# Designing a nanobody against an Absicoccus acetyltransferase

The target was [ribosomal protein bS18]-alanine N-acetyltransferase from Absicoccus.

Target sequence: MMLVDDKKANVLANFESQCFLDAWTKEQIESEFQNNPFFHAWMTKEGYAFVWEAYEQAELVRIGILPTYRKQGYAHRLLIECMVHAKQAGCETMTLEVRVSNIPAIRLYEMCGFIKSHCSKHHYQDGEDAWIMICEL

Starting nanobody, numbered sequentially rather than by an antibody scheme: QVQLVESGGGLVRPGGSLRLSCAASGSISRFLLMGWYRQAPGKQRELVARIFHVGIITYADSVKGRFTISRDNAKNAVYLQMNSLKPEDTAVYYCNAVSGGPTFKDYWGQGTQVTVSS

Folding the sequences together gives this model.
């Protein structure tokens, strides 16, 4: 079982710190479990994901693979698991945001059935645009 | 700090029309979804319609075919066109918006009164 609850917040924060410079803290992760009715988290030996399942639509908020496990298909497997769970929960689509410069991530998402929906201009704090991508589930 | 500001409520005869508007003020990147709820005196607040930023829409059964929700993502605004109004549509209508990730925020407007009366 990959789906986890707030008891794994410390481990998820550790995974975050290995994957992102602006990593979420344990407290931020705990707050999402406590205050966000849409929040779900996955954890495996190799990585993790955060998804919001909001009525008819899911949003992939975060996905990370620990450095030693990258480029071995684990992100694809984890994302498929997230999509299957969202479909079973009644979601009809999944959306995500990705930096327009993040070509490897865009290719992964396209392999999972996501297509570009539109560009969100100046989406990130440094001024970079985002692709908003969508997949039917 | 984000605030939702509703407008367009009022008094109308049965069969008439109104258009509600809701716009976000303050510093915000985008909303995952926006919608309208309503509450009549002595009743629970109920969904009227919601719309996701990618255009997926859900209506309450009681308003299907009469009400149309739309949004303007650039303005962070949502609209509700209400046609063929009935006395049972009388309620305070509230705008709702949910932030996009990463941090969950749930916003509500102050409400605007819609009264349908002969």
């Amino acid at each position: 079982m990959m789906l986890v609850d707030d008891k794994k917040a410390n481990v998820l924060a550790n995974f975050e710190s290995q994957c992102f410079l602006d990593a979420w803290t344990k407290e931020q992760i705990e707050s999402e479990f406590q205050n966000n009715p849409f929040f779900h988290a996955w954890m495996t030996k190799e990585g993790y994901a955060f998804v919001w399942e909001a009525y008819e639509q899911a949003e992939l908020v975060r996905i990370g693979i620990l450095p030693t496990y990258r480029k071995q298909g684990y992100a694809h497997r984890l994302l498929i698991e997230c999509m299957v769970h969202a479909k079973q929960a009644g979601c009809e689509t999944m959306t995500l945001e990705v930096r327009v410069s993040n070509i490897p991530a865009i290719r992964l998402y396209e392999m999972c059935g996501f297509i570009k929906s539109h560009c969100s201009k100046h989406h990130y704090q440094d001024g970079e645009d985002a692709w908003i991508m969508i997949c039917e589930l | 700090q984000v605030q939702l500001v509703e407008s367009g409520g009022g008094l109308v005869r049965p069969g008439g029309s109104l258009r509600l508007s809701c716009a976000a003020s303050g510093s915000i990147s985008r909303f995952l979804l926006m919608g309208w709820y309503r509450q009549a005196p002595g009743k629970q607040r109920e969904l009227v319609a919601r719309i996701f930023h990618v255009g997926i829409i859900t209506y309450a059964d009681s308003v299907k075919g009469r009400f149309t929700i739309s949004r303007d993502n650039a303005k962070n605004a949502v609209y509700l066109q209400m046609n063929s109004l009935k006395p049972e549509d009388t309620a305070v209508y509230y705008c709702n918006a949910v932030s996009g990730g990463p941090t969950f925020k749930d916003y509500w407007g102050q409400g605007t009164q819609v009264t349908v009366s002969s």

All structures and shifts in binding described here were computed, not measured.

## The three binding loops

Round 1 combined F52R in CDR2 with S99W in CDR3. The binder's F52 had rested against target A54, E56 and Q57, while S99 only grazed target W52. By the model, the variant was far less likely to bind. It could not be placed reliably on the target, so there were no new contacts to interpret and no way to divide the blame.

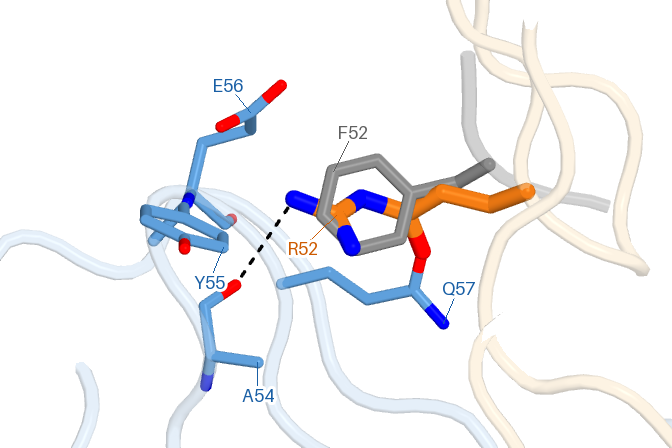
F52R near target A54, Y55, E56 and Q57, with the old side chain gray, the new one orange and target residues blue. Throughout, dashed lines are the polar contacts of just the one model drawn; some don't hold up in repeat predictions, and the text doesn't count them.

Round 2 made the change R30H in CDR1, where the arginine had lain against target H123. Predicted affinity hardly moved, and the starting design remained the parent. The histidine formed a hydrogen bond to target E97, while binder F52 lost contact with target E56. One modest interaction seems to have been traded for another.

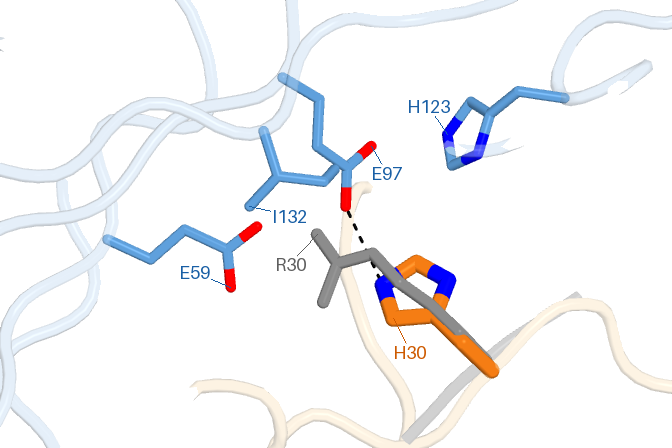
R30H with target E59, E97, H123 and I132.

In round 3, G101R and T103A altered two lightly engaged CDR3 residues: G101 had brushed target W52 and V61, and T103 target E32 and W52. The pair was expected to reduce affinity and was dropped. R101 settled against target W52, but A103 found no lasting partner. Binder V98 and P102 came away from target F38 and W24, and F104 lost its backbone hydrogen bond to target E32. Accommodating the long arginine may have displaced the loop, although the alanine could have contributed.

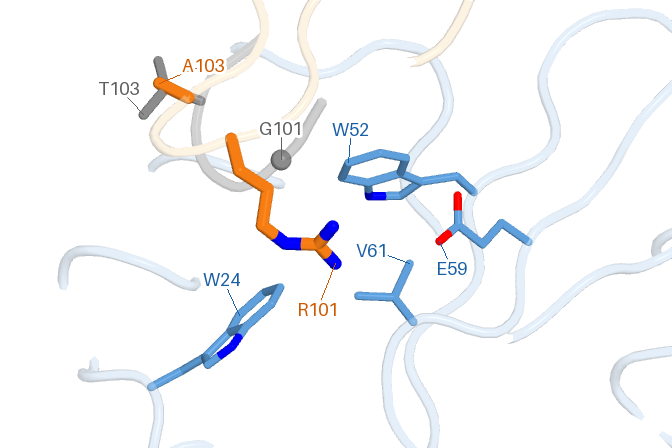
G101R and T103A near target W24, W52, E59 and V61, with the old binder laid onto the new pose.

Round 4 brought together L32S in CDR1 and G101P and T103F in CDR3. L32 had made only glancing contact with target W52, A54, Q57, E59 and T95, and G101 and T103 sat just as loosely near target W52. The modelled interface improved, and this design became the parent. S32 hydrogen-bonded to target E59, P101 fitted against target W52, E59 and V61, and F103 covered target W24, Q28 and E32. A small hydroxyl suits a carboxylate, and proline offers a rigid, nonpolar ring to a tryptophan, but no one change could be given the credit.

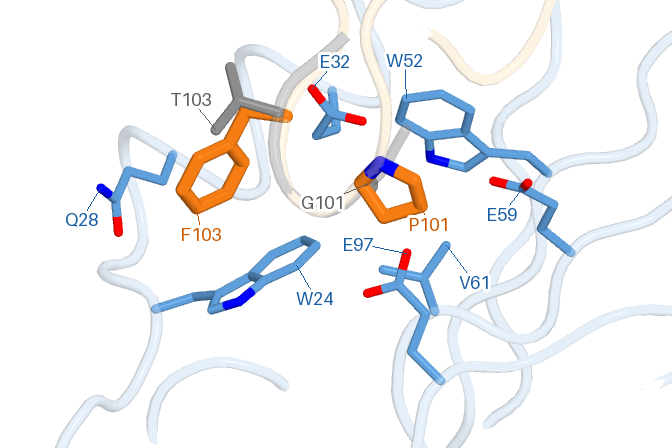
T103F and G101P among target W24, Q28, E32, W52, E59 and V61.

## CDR2 and the target's strands

Round 5 paired V54F with T58R. The binder's V54 had touched target T95 and I134, and T58 had hydrogen-bonded to target E56. The changes were expected neither to help nor to hurt, so the parent stood. F54 reached target T95, H118 and I132, and R58 formed salt bridges with target E56 and E92. Perhaps these only repaid the cost of desolvating and ordering a flexible arginine.

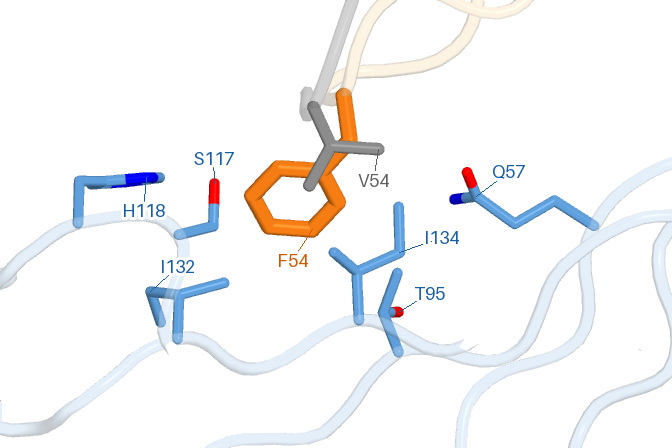
V54F beside target T95, H118, I132 and I134.

Round 6 introduced H53R alone. In the parent, this histidine only skimmed target Q57, E59, T95, H118 and I132. The change was expected to enhance affinity and was carried forward. R53 formed salt bridges with target E59 and E97, while binder R30 gave up its own bridges to that pair, lying instead against target H123 and hydrogen-bonding to the backbone of H122. Arginine's reach and dependable positive charge probably suited this acidic patch better than a shorter, mostly neutral histidine.

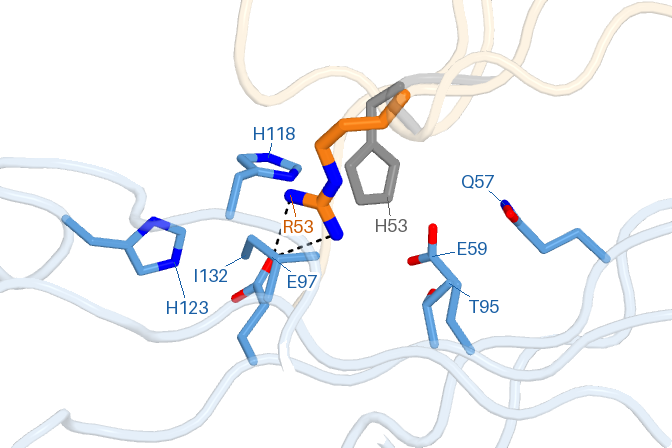
H53R with target Q57, E59, T95, E97 and H123.

Round 7 tested F52S, replacing a binder ring that leaned on target Q57. The modelled interface deteriorated, and phenylalanine was retained. Serine made a hydrogen bond to the same glutamine, while over in CDR3, P101 exchanged its contact with target W52 for one with E97. The new polar bond apparently did not make up for the lost nonpolar surface.

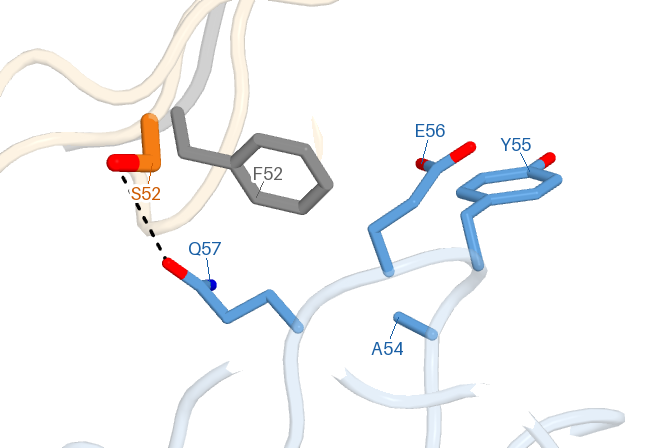
F52S beside target A54, Y55, E56 and Q57.

## CDR1, CDR3 and their neighbours

Round 8 combined S32R, P102M and F104L. The binder's S32 had hydrogen-bonded to target E59, P102 had touched target W24, and F104 had nestled among target N35, N36, P37, F38 and W52. Together the changes were expected to hurt, and none was kept. Yet R32 bridged to target E59 and E97, and M102 added contacts with target E32, F39 and V61. Against that, L104 lost target N35 and the backbone bond to E32, and binder R30 left target H122 and H123. Leucine may have filled the aromatic site less well, or R32 may have competed with binder R53 for the same glutamates.

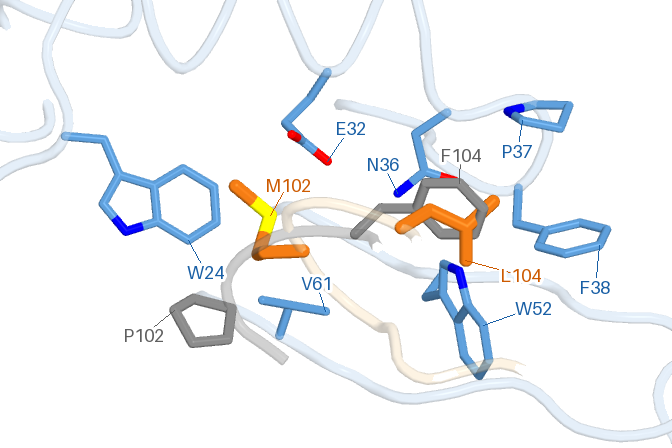
F104L and P102M among target W24, E32, N36, P37, F38, W52 and V61.

Round 9 made the changes R30S, T58K and F103L. R30 had engaged target H122 and H123, T58 had bonded to target E56, and F103 had spanned target W24, Q28 and E32. This design was less likely to bind, by the model, and was set aside. S30 had no stable partner, K58 touched target E56 without a hydrogen bond, and L103 merely grazed target E32 and W52. Binder R53 and V54 also lost some packing, so several small losses may have added up.

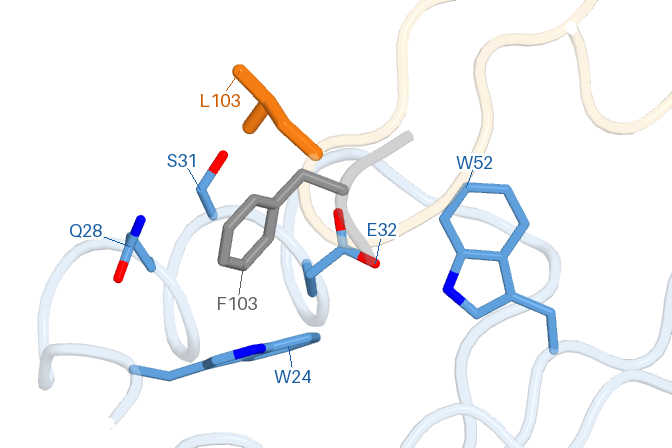
F103L near target W24, Q28, S31, E32 and W52.

## The target's Y55 and E56 turn

Round 10 changed only the beginning of CDR2, with R50F. The arginine had lain against target Y55 and formed a salt bridge with E56. The substitution was expected to reduce affinity sharply, and the parent was kept. F50 still met target Y55, now joined by binder Y37 and L47, but the salt bridge was gone, as was R30's bond to target H122. Extra contact with the tyrosine seemed a poor substitute for a positive charge beside this acidic turn.

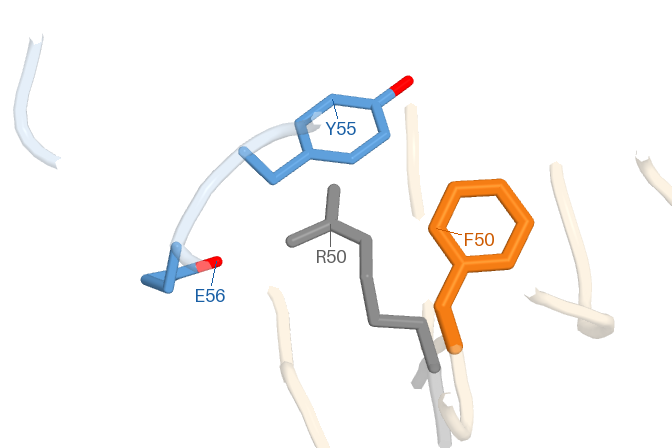
R50F with target Y55 and E56.

## CDR3 and the target's aromatic residues

Round 11 trimmed two CDR3 side chains with V98A and S99G. V98 had contacted target F38, and S99 had just reached target W52. The modelled interface deteriorated, so neither change went forward. A98 no longer held against the phenylalanine, while G99 stayed at the margin of the tryptophan. Lost nonpolar contact or a floppier loop could have been responsible.

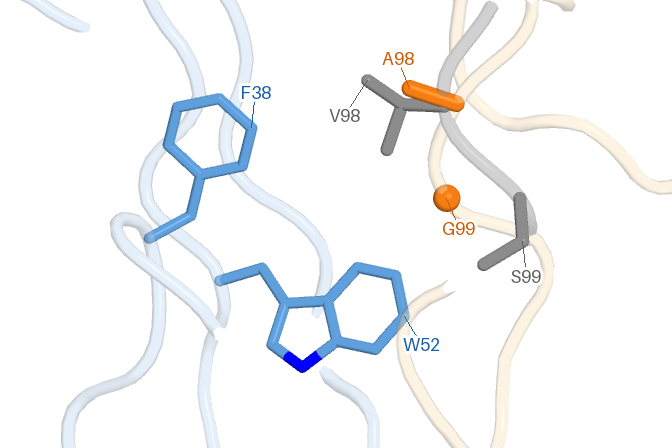
V98A and S99G beside target F38 and W52.

In round 12, F103G removed the binder ring that lay across target W24, Q28 and E32. Expected affinity was essentially unchanged, and the parent stayed. G103 made a backbone hydrogen bond to target E32, while binder R30, R53 and V54 each shed a contact. The new bond may have compensated, but the ring evidently mattered less than its footprint suggested.

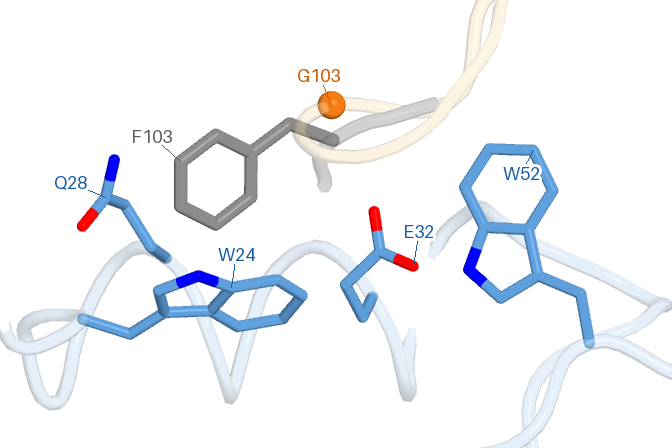
F103G with target W24, Q28, E32 and W52.

Round 13 joined T58K and V98A to F104Y. T58 had bonded to target E56, V98 had touched target F38, and F104 had occupied the site between target N35 to F38 and W52. By the model, the variant was about as likely to bind as the parent, which it did not replace. K58 bridged to target E92, A98 again lost its partner, and Y104 kept the backbone bond to target E32 and most of the ring contacts. Another aromatic thus seemed acceptable at 104. Unless compensation hid a cost of V98A, the result also pointed to S99G as the liability in round 11.

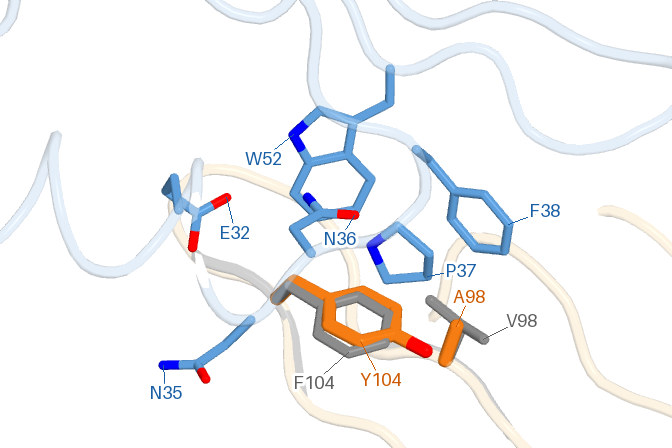
F104Y and V98A among target E32, N35, N36, P37, F38 and W52.

Round 14 combined F52H, P101N and P102W. The binder's F52 had rested on target Q57, P101 on target W52, E59 and V61, and P102 on target W24. The set was expected to hurt badly and was discarded. H52 touched target Q57 and T95, and W102 stayed with target W24, but N101 abandoned the proline's partners for target E97. Binder S32 also lost its bond to target E59. Removing both prolines plausibly cost the loop its shape and fit, though the histidine's share could not be separated.

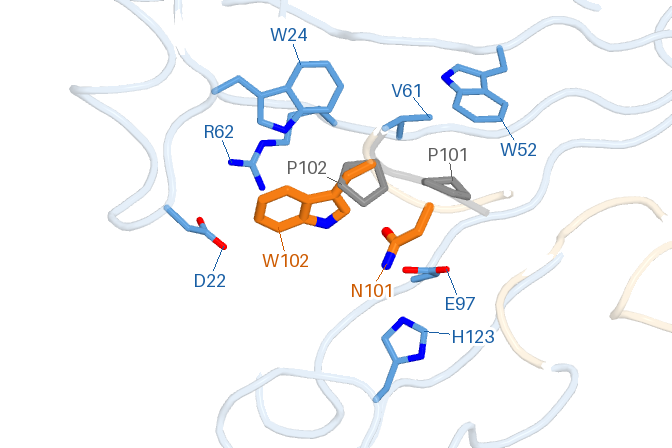
P101N and P102W near target W24, W52, V61 and E97.

## Around target Y55 to E59

Round 15 paired S32N with R50Y. S32 had hydrogen-bonded to target E59, and R50 had engaged target Y55 and E56. The modelled interface deteriorated severely, leaving the parent in place. N32 made only faint contact with target W52, Q57 and E59. Y50 lay against target Y55 and offered E56 a hydrogen bond in place of the salt bridge. As in round 10, a neutral ring seemed unable to stand in for arginine, although losing the serine's bond may have added to the damage.

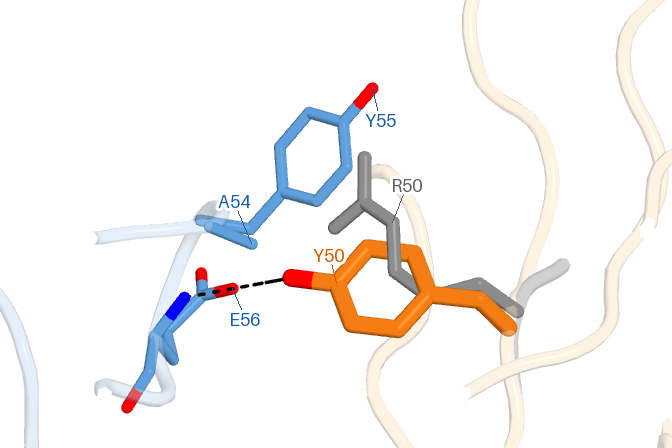
R50Y beside target A54, Y55 and E56.

Round 16 made the changes F52L in CDR2 and D106E in CDR3. F52 had leaned on target Q57, while D106 had no persistent target contact. The pair was expected to enhance affinity, and the variant became the parent. L52 fitted along target Y55, E56 and Q57, binder S32 and R53 gained backbone hydrogen bonds to target Q57, and binder L33 reached target F38. Leucine may have let the loops seat more closely, but E106, though still out of contact, could not be excluded as a contributor. Binder R30 left target H122 and H123, and R50 lost its salt bridge to target E56, so that particular ion pair could not be the whole reason for preferring arginine at 50.

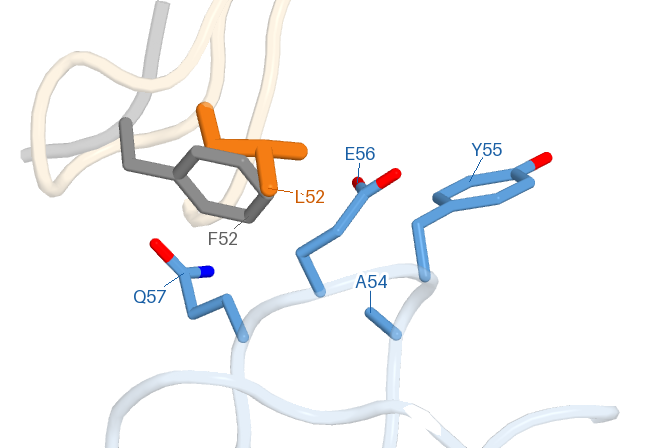
F52L with target A54, Y55, E56 and Q57.

## CDR3 against the target's helix

Round 17 combined G100S, F103K and F104A. G100 had brushed target W52, F103 had covered target W24, Q28 and E32, and F104 had sat among target N35 to F38 and W52, its backbone bonded to target E32. The model made this variant far less likely to bind, and it was not kept. No dependable arrangement of the complex emerged. Since the ring at 103 had already proved dispensable, emptying the 104 site was a reasonable suspect, but the lysine or the loss of glycine's backbone freedom could also have mattered.

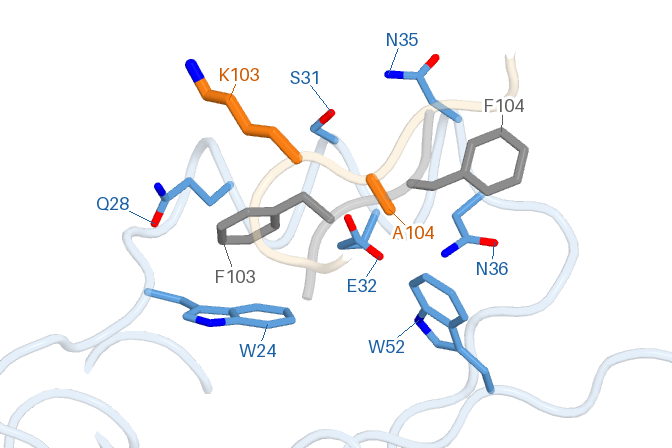
F104A and F103K near target W24, Q28, E32, N35, N36 and W52.

## The interface as a whole

The best design came from round 16 and carried L32S, F52L, H53R, G101P, T103F and D106E. Its interface was modelled with confidence, and it was predicted to be far more likely to bind than the starting nanobody.

Final sequence: QVQLVESGGGLVRPGGSLRLSCAASGSISRFSLMGWYRQAPGKQRELVARILRVGIITYADSVKGRFTISRDNAKNAVYLQMNSLKPEDTAVYYCNAVSGPPFFKEYWGQGTQVTVSS

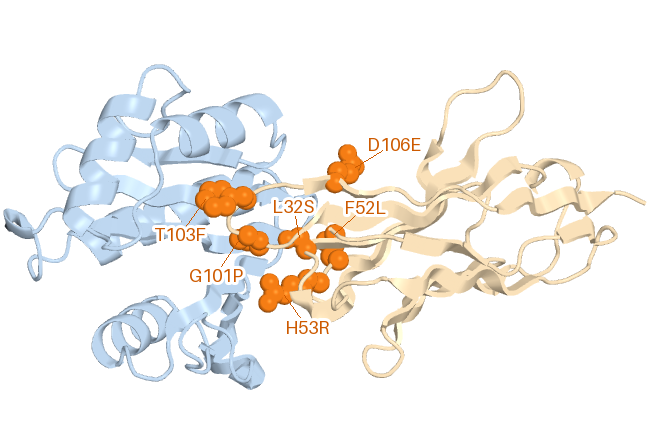
The final complex, with the target pale blue, the binder pale orange and side chains that differ from the start as orange spheres.

On the target's aromatic face, the predictions favor a firmly shaped, nonpolar CDR3: proline at 101 against target W52 and V61, proline at 102 against target W24, and phenylalanine or tyrosine at 104 between target N36 to F38 and W52. These preferences are inferred from combined changes. Binder positions 30, 54, 58 and 103 appear more forgiving.

Along the target's acidic turn and strands, the predictions favor arginine at binder 50 beside target Y55 and E56, and arginine at 53 within reach of target E59, each supported by a single change. They also lean toward a small hydrogen-bonding residue at binder 32 and a nonpolar one, such as leucine, at 52. They disfavor neutral aromatics at 50 and polar residues at 52, along with combinations that put a large polar side chain at 101, glycine at 99 or a nonaromatic residue at 104.